Engineer: The target is a bacterial NUDIX domain-containing protein.

Target sequence: MSAVLSHKLAVLVFLENTAGEQLLIQRAKMPNLGNWSPIGGKIETTQGESPFECAVRETQEEADFTITTADLHLFGMISEKAYEGQSHWLLFLFRCRKPIAHLPSAIDEGHFGYFSREALNELSLPETDRTALWPIYDKYRDCFVALRADCMPGRPLLVEIEEVTPSSCA

Starting minibinder: ESEMERRFRILFEDYFSQLRLILEAAERLASGESGDDDDDDYFSDIDNGSFTPEDIRRLFREARENFERNLQRLSRLFFGQ

Predicted structure:
Amino acid sequence: MSAVLSHKLAVLVFLENTAGEQLLIQRAKMPNLGNWSPIGGKIETTQGESPFECAVRETQEEADFTITTADLHLFGMISEKAYEGQSHWLLFLFRCRKPIAHLPSAIDEGHFGYFSREALNELSLPETDRTALWPIYDKYRDCFVALRADCMPGRPLLVEIEEVTPSSCA
Amino acid sequence: ESEMERRFRILFEDYFSQLRLILEAAERLASGESGDDDDDDYFSDIDNGSFTPEDIRRLFREARENFERNLQRLSRLFFGQ
């Protein structure tokens, strides 16, 4: 490793319509160009923004959908080491209880679609999302999980659960 | 629209959408345009200068491989491979 990696903070927000389909964005920019993912973005750390505030803001900005912090459930925290060899990340994973009823218009980051969980099998996803993120969502979306992921390129993804609350969710 | 028709439609629409996005990225690279700086994206601050013609070739290859793999999987699922 020839450079010191920065540590970044971000949120992902899992939104569903009334039919229970996931709102995803197909990325128009690197990294993961052409792949589908939940919406999200970086926490504005210089403004003291909380993860919940960030989730509300990103949902409004990307999906044109107004929610409050009461609509969100924080179901996960992931400490990612060396994602793509570029940065360390601390991710906060939110599920939104309020269903979204419209298909958002395309933005510079990409365009949107709704997919049943099964239909994600036909989509292009980042490999770590297919093997880790979506299984984590499936298992813990009504719980809380804290986990550590070693994402160094050229190695198998290593994921270690650090906390599950309540313990019955383990 | 049947479940089979829906699953195959999604597969083809995803593939063509990927190709369009990769082509648009290739056109930006060929024109010498800087990419948009988007600090609000989860991965948006990775780099400013590593996107290359080799990256474009890799993206097309990966898209084709993903499509072919999923086409085979759906064919087995619905046609009894």
């Amino acid at each position: 490793m020839s450079a010191v990696l920065s540590h970044k903070l971000a949120v992902l927000v899992f939104l569903e319509n009334t039919a229970g389909e996931q709102l995803l964005i197909q990325r128009a920019k690197m990294p993961n160009l052409g792949n589908w993912s939940p919406i999200g973005g970086k926490i504005e750390t210089t403004q003291g923004e909380s993860p919940f505030e960030c989730a509300v803001r990103e949902t409004q900005e990307e999906a044109d959908f107004t929610i409050t912090t009461a609509d969100l459930h924080l179901f996960g925290m992931i400490s990612e080491k060396a994602y793509e060899g570029q940065s360390h990340w601390l991710l906060f994973l939110f599920r939104c209880r309020k269903p979204i009823a419209h298909l958002p218009s395309a933005i510079d980051e990409g365009h949107f679609g709704y997919f049943s969980r099964e239909a994600l099998n036909e989509l292009s996803l980042p490999e770590t999302d297919r093997t880790a993120l979506w299984p984590i969502y499936d298992k813990y979306r009504d719980c809380f999980v804290a986990l550590r992921a070693d994402c160094m390129p050229g190695r198998p993804l290593l994921v270690e659960i650090e906390e599950v609350t309540p313990s019955s969710c383990a | 629209e049947s479940e089979m028709e829906r699953r195959f439609r999604i597969l083809f629409e995803d593939y063509f959408s990927q190709l369009r996005l990769i082509l648009e990225a290739a056109e930006r690279l060929a024109s010498g345009e800087s990419g948009d700086d988007d600090d609000d994206d989860y991965f948006s601050d990775i780099d400013n200068g590593s996107f290359t013609p080799e990256d474009i070739r890799r993206l097309f290859r990966e898209a084709r491989e993903n499509f072919e793999r999923n086409l085979q999987r759906l064919s087995r699922l619905f046609f009894g491979q």

Analyst: All structures and binding outcomes here are computed, not measured.

Engineer: Tell me what L11N/Y42F/I46S/L74M does to affinity. The binder's Leu11 and Leu74 rest against target Glu122, its Tyr42 against Ala10, Trp89 and Leu91, and its Ile46 against Pro31 and Gln86.

Analyst: It lowers predicted affinity sharply. The binder shifts, and of the new residues only Met74 keeps a firm contact. Losing several nonpolar contacts together probably explains it.

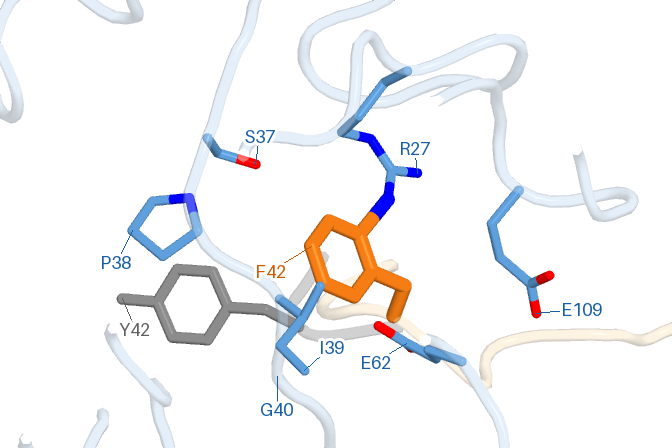
Y42F near target Arg27, Gly40 and Glu109, with the old side chain gray, the new orange and target residues blue. Here and below, any dashes link polar atoms that lie close in one sampled model; the discussion ignores those that don't recur across predictions.

Engineer: Were the binder to carry D40N/Y42P/F43Y/F51V, how would it fare? In its loop, Asp40 has no steady partner, Tyr42 sits as before, Phe43 meets target Pro31 and Tyr83, and Phe51 meets Met30.

Analyst: Likely better, and it becomes the best design so far. Asn40 hydrogen-bonds to target Glu109, Pro42 lies against Gly41, and Tyr43 bonds to Glu80 while touching Tyr83 and Trp89. Val51 only grazes Met30. The new polar bonds may help, though no mutation is isolated.

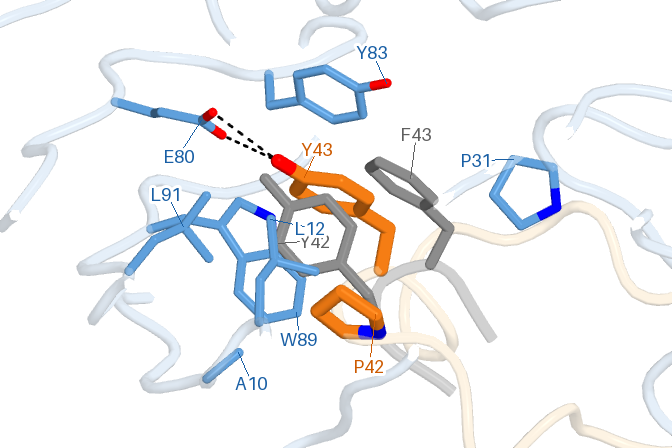
Y42P/F43Y with target Glu80, Tyr83 and Trp89.

Engineer: Is D14N/I22L harmful or helpful? On the first helix, Asp14 bonds to target Trp36 and Ser124 and touches Leu123, while Ile22 brushes Leu33.

Analyst: Neither, by prediction, so it is not kept. Asn14 makes the same contacts, suggesting the charge is dispensable. Leu22 gains contact with target Leu33 as binder Leu59 loses it.

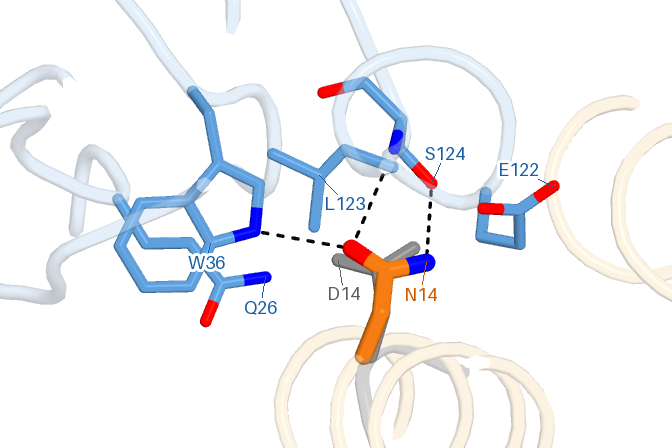
D14N with target Trp36, Leu123 and Ser124.

Engineer: What does R7L do to affinity? Binder Arg7 lies against target Glu118 and forms a salt bridge with Glu122.

Analyst: Predicted affinity stays about the same, and Arg7 remains. Leucine rests on target Ala119 and Glu122, perhaps offsetting the lost bridge.

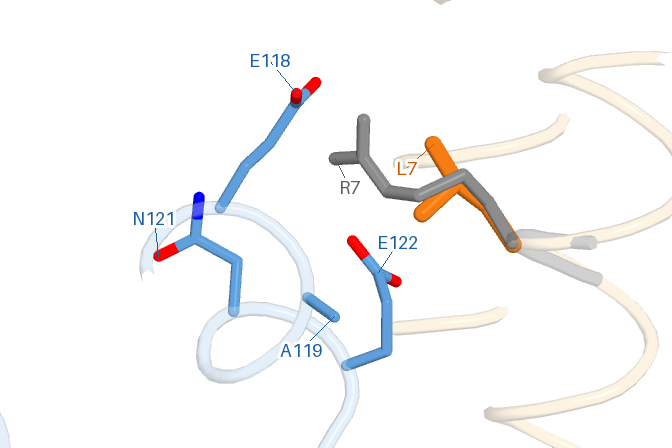
R7L with target Glu118, Ala119 and Glu122.

Engineer: How would D38E/L59I fare? Binder Asp38 has no steady contact, and Leu59, on the second helix, leans on target Leu33.

Analyst: Likely worse than the best design so far. Glu38 finds no partner, and Ile59 meets target Met30 instead. Isoleucine's branching may fit less well, but these contacts don't settle the cause.

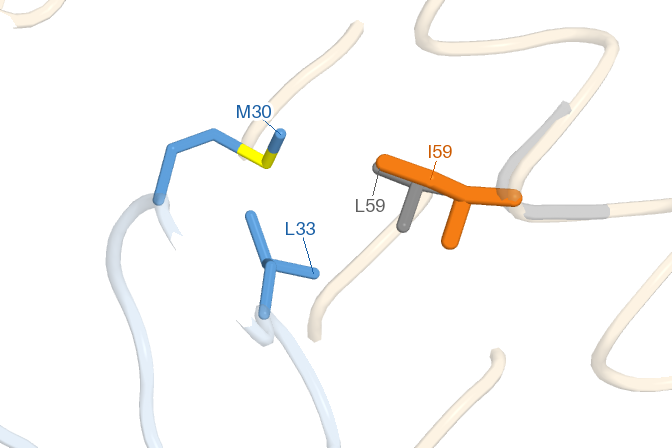
L59I with target Met30 and Leu33.

Engineer: Does D41S hurt or help? Binder Asp41 forms a salt bridge with target Arg27.

Analyst: Neither, apparently: predicted binding is similar, and Asp41 stays. Serine hardly reaches Arg27, so that bridge seems to add little.

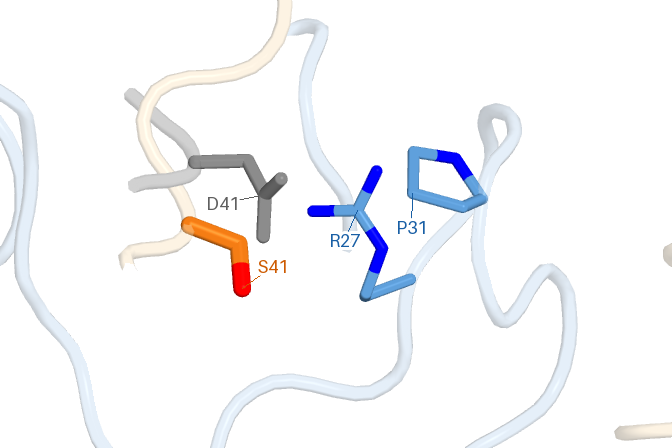
D41S with target Arg27 and Pro31.

Engineer: Tell me what D41S/P42K/N48L/R58L does. Besides Asp41's bridge, binder Pro42 touches target Gly41, while Asn48 and Arg58 skim Met30.

Analyst: It lowers predicted affinity. Leu48 gains target Pro31, but Ser41 and the binder's Lys42 make only glancing contacts, and Leu58 none that last. Since D41S alone is neutral, suspicion falls on the others, perhaps the flexible lysine replacing a rigid proline.

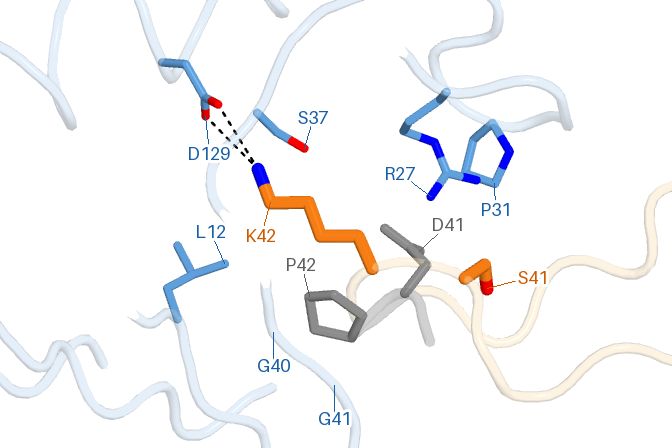
P42K/D41S with target Arg27, Ser37 and Gly41.

Engineer: How would the binder fare with D41E/P42M/D45R/N48I? Positions 41, 42 and 48 start as before, and Asp45 pairs with target Lys8 and Lys42.

Analyst: Likely worse. Arg45 bridges to target Glu80 and Asp129, Met42 reaches Ile25, Glu62 and Glu109, Glu41's backbone bonds to Glu109, and Ile48 sits free. These new contacts apparently fail to replace the original loop arrangement.

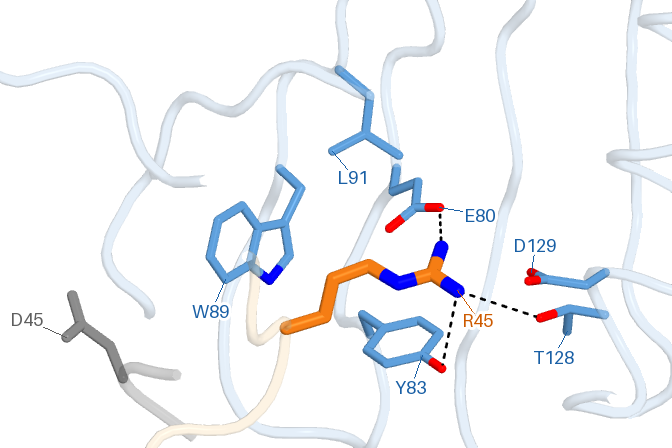
D45R with target Glu80, Trp89 and Asp129, the old binder laid onto the new pose.

Engineer: Is D14E/D36Y/D39Q/N40V harmful or helpful? Binder Asp14 bonds to target Trp36 and Ser124, and Asn40 to Glu109. Asp36 and Asp39 brush target Lys29 and Lys42 respectively.

Analyst: Very harmful, the prediction says. Glu14 keeps Trp36 and Ser124's backbone but loses its side chain, as does binder Gln18. Tyr36 meets target Met30, Gln39 grazes Glu109, and Val40 touches Glu62 without hydrogen bonding. The lost polar bonds may be responsible.

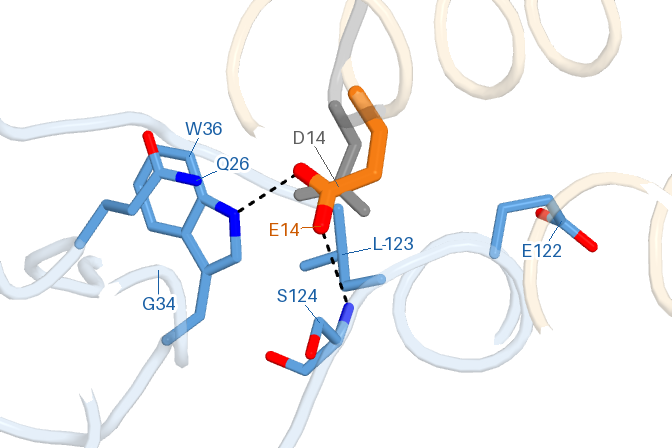
D14E with target Trp36, Leu123 and Ser124.

Engineer: What does R7V/D14Y/R20H/R58E do? Binder Arg7 bridges to target Glu122, Asp14 bonds as before, and Arg20 and Arg58 skim His111 and Met30.

Analyst: It lowers predicted affinity greatly. No reliable pose emerges, so there are no contacts to interpret. Tyrosine may be too bulky at position 14, but that is conjecture.

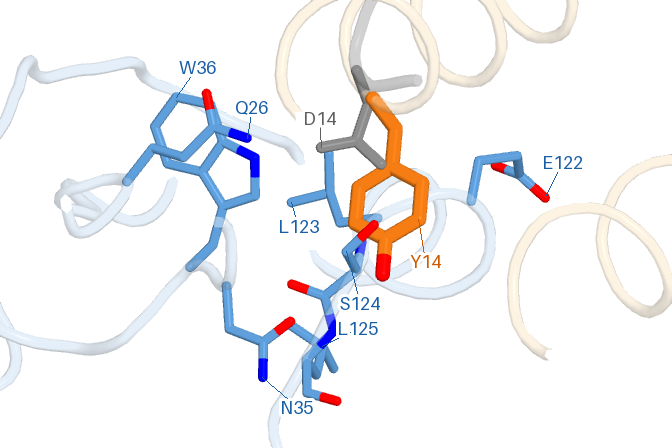
D14Y near target Gln26, Trp36 and Ser124, the variant laid onto the earlier design's pose.

Engineer: How would E27R/D45E/N48D/L59A fare? Binder Glu27 has no steady partner, Asp45 pairs with the two target lysines, Asn48 skims Met30, and Leu59 meets Leu33.

Analyst: Likely far worse. Glu45 loses both salt bridges despite keeping its charge, Ala59 scarcely reaches target Leu33, and binder Arg27 and Asp48 hold nothing. Side-chain length may matter at both 45 and 59.

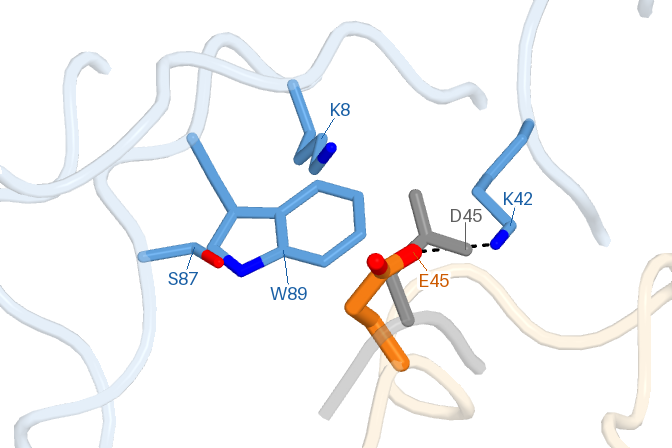
D45E with target Lys8, Lys42 and Trp89.

Engineer: Does D14S/D37I hurt or help? Binder Asp14 still bonds to target Trp36 and Ser124, and Asp37 has no steady contact.

Analyst: It is predicted to help, giving a new best design so far. Ser14 keeps only the Trp36 bond, and Ile37 brushes target Lys29. Binder Asp39 and Asn40 gain bonds to target Lys42, so a better-seated loop may be the reason.

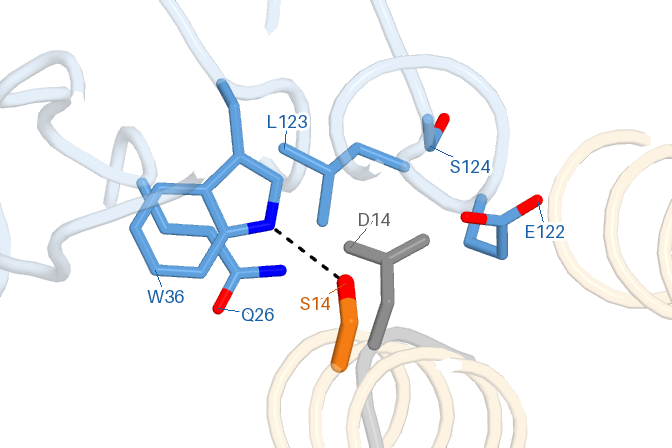
D14S with target Gln26, Trp36 and Ser124.

Engineer: Tell me what R20N/A25S/L59Q/R73L does. Binder Arg20 and Ala25 graze target His111 and Leu33, Leu59 meets Met30 and Leu33, and Arg73 bonds to Asn121's backbone and bridges to Glu122.

Analyst: It lowers predicted affinity. Gln59 keeps its neighbors and adds a bond to target Leu33's backbone, and Ser25 changes little, but Asn20 and Leu73 lose contact. Arg73's missing bonds are a plausible cause.

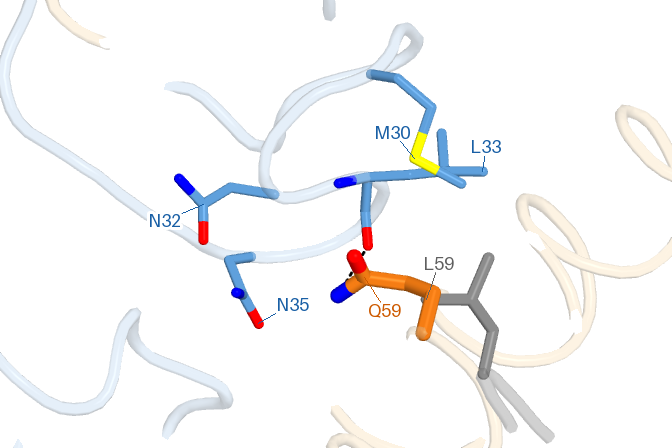
L59Q with target Met30, Asn32 and Leu33.

Engineer: How would D41S fare on the present design? Binder Asp41 bridges to target Arg27 and touches Pro31.

Analyst: Likely better, and it is carried forward. Ser41 keeps target Pro31, while binder Tyr43 gains Leu12, Ser37 and Asp129. This mutation was neutral before D14S/D37I, so its benefit seems to depend on context, perhaps by letting the loop resettle.

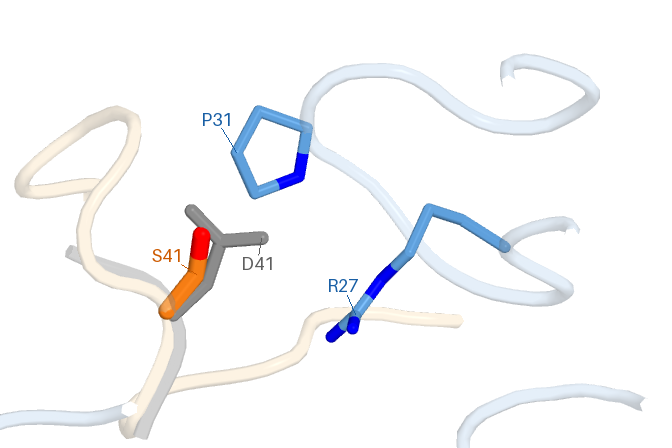
D41S with target Arg27 and Pro31.

Engineer: Is L21Q/I37E harmful or helpful? Binder Leu21 rests on target Gln26 and Ala28, and Ile37 now on Met30.

Analyst: Strongly harmful, by prediction. Gln21 keeps only Ala28, Glu37 merely skims Lys29 and Met30, and binder Ser41 loses Pro31. Polar replacements probably suit these nonpolar contacts poorly.

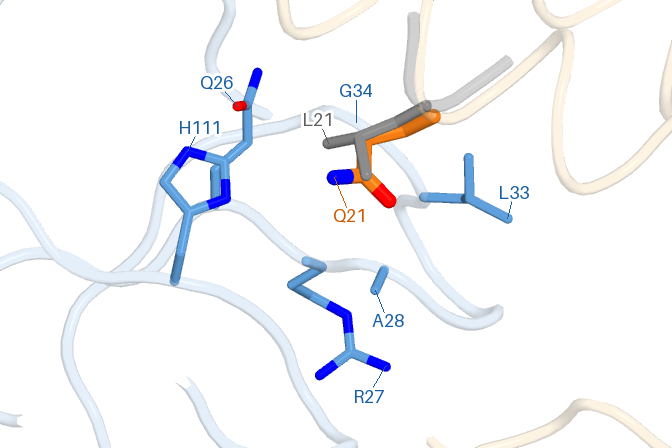
L21Q with target Gln26 and Ala28.

Engineer: What does S14A/S17A/D36E/R73G do? Binder Ser14 and Ser17 bond to target Gln26, Ser14 also to Trp36. Asp36 meets Lys29 and Met30's backbone, and Arg73 holds Asn121 and Glu122.

Analyst: Predicted affinity falls steeply. Glu36 adds a salt bridge to target Lys29, but the alanines lose their hydrogen bonds and Gly73 loses contact. Those losses probably dominate, and glycine may also loosen the helix.

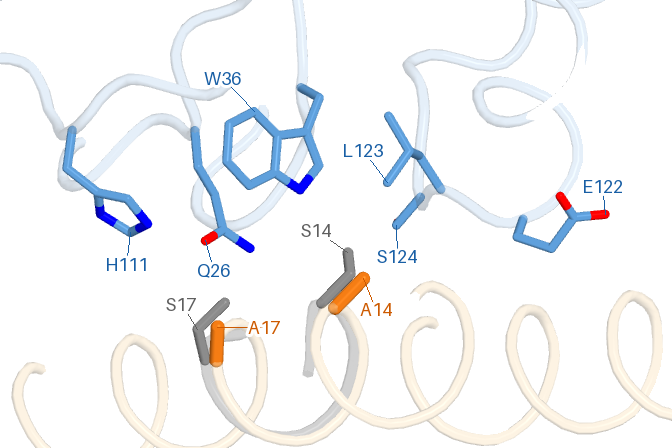
S14A/S17A with target Gln26 and Trp36.

Engineer: Which design is best overall, and what does this target want?

Analyst: The candidate combining D14S/D37I/D40N/D41S/Y42P/F43Y/F51V, predicted with a confident interface to bind far better than the start.

Final sequence: ESEMERRFRILFESYFSQLRLILEAAERLASGESGDIDDNSPYSDIDNGSVTPEDIRRLFREARENFERNLQRLSRLFFGQ

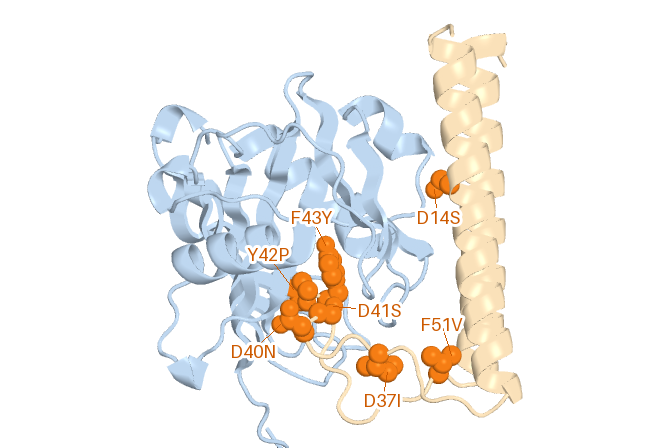
The final complex, target pale blue and binder pale orange, with side chains changed from the start as orange spheres.

Analyst: On the binder's helices, the predictions favor a compact hydrogen-bonding residue at 14 for target Trp36, Ser17 for Gln26, Leu21 against Gln26 and Ala28, and Leu59 against Met30 and Leu33. Leu11, Arg73 and Leu74 gather around target Glu122, while position 7 accepts arginine or leucine.

In the binder's loop, they favor nonpolar Ile37 against target Met30, Asn40 bonding to Lys42 and Glu58, small Ser41 by Pro31, and Pro42 and Tyr43 against Leu12. Short, acidic Asp45 pairs with target Lys8 and Lys42.

They disfavor larger residues at binder position 14, long side chains replacing Pro42, polar ones at 21 and 37, and giving up Asp45, Leu59 or Arg73. Those warnings come from combined mutations, so each position's share remains uncertain.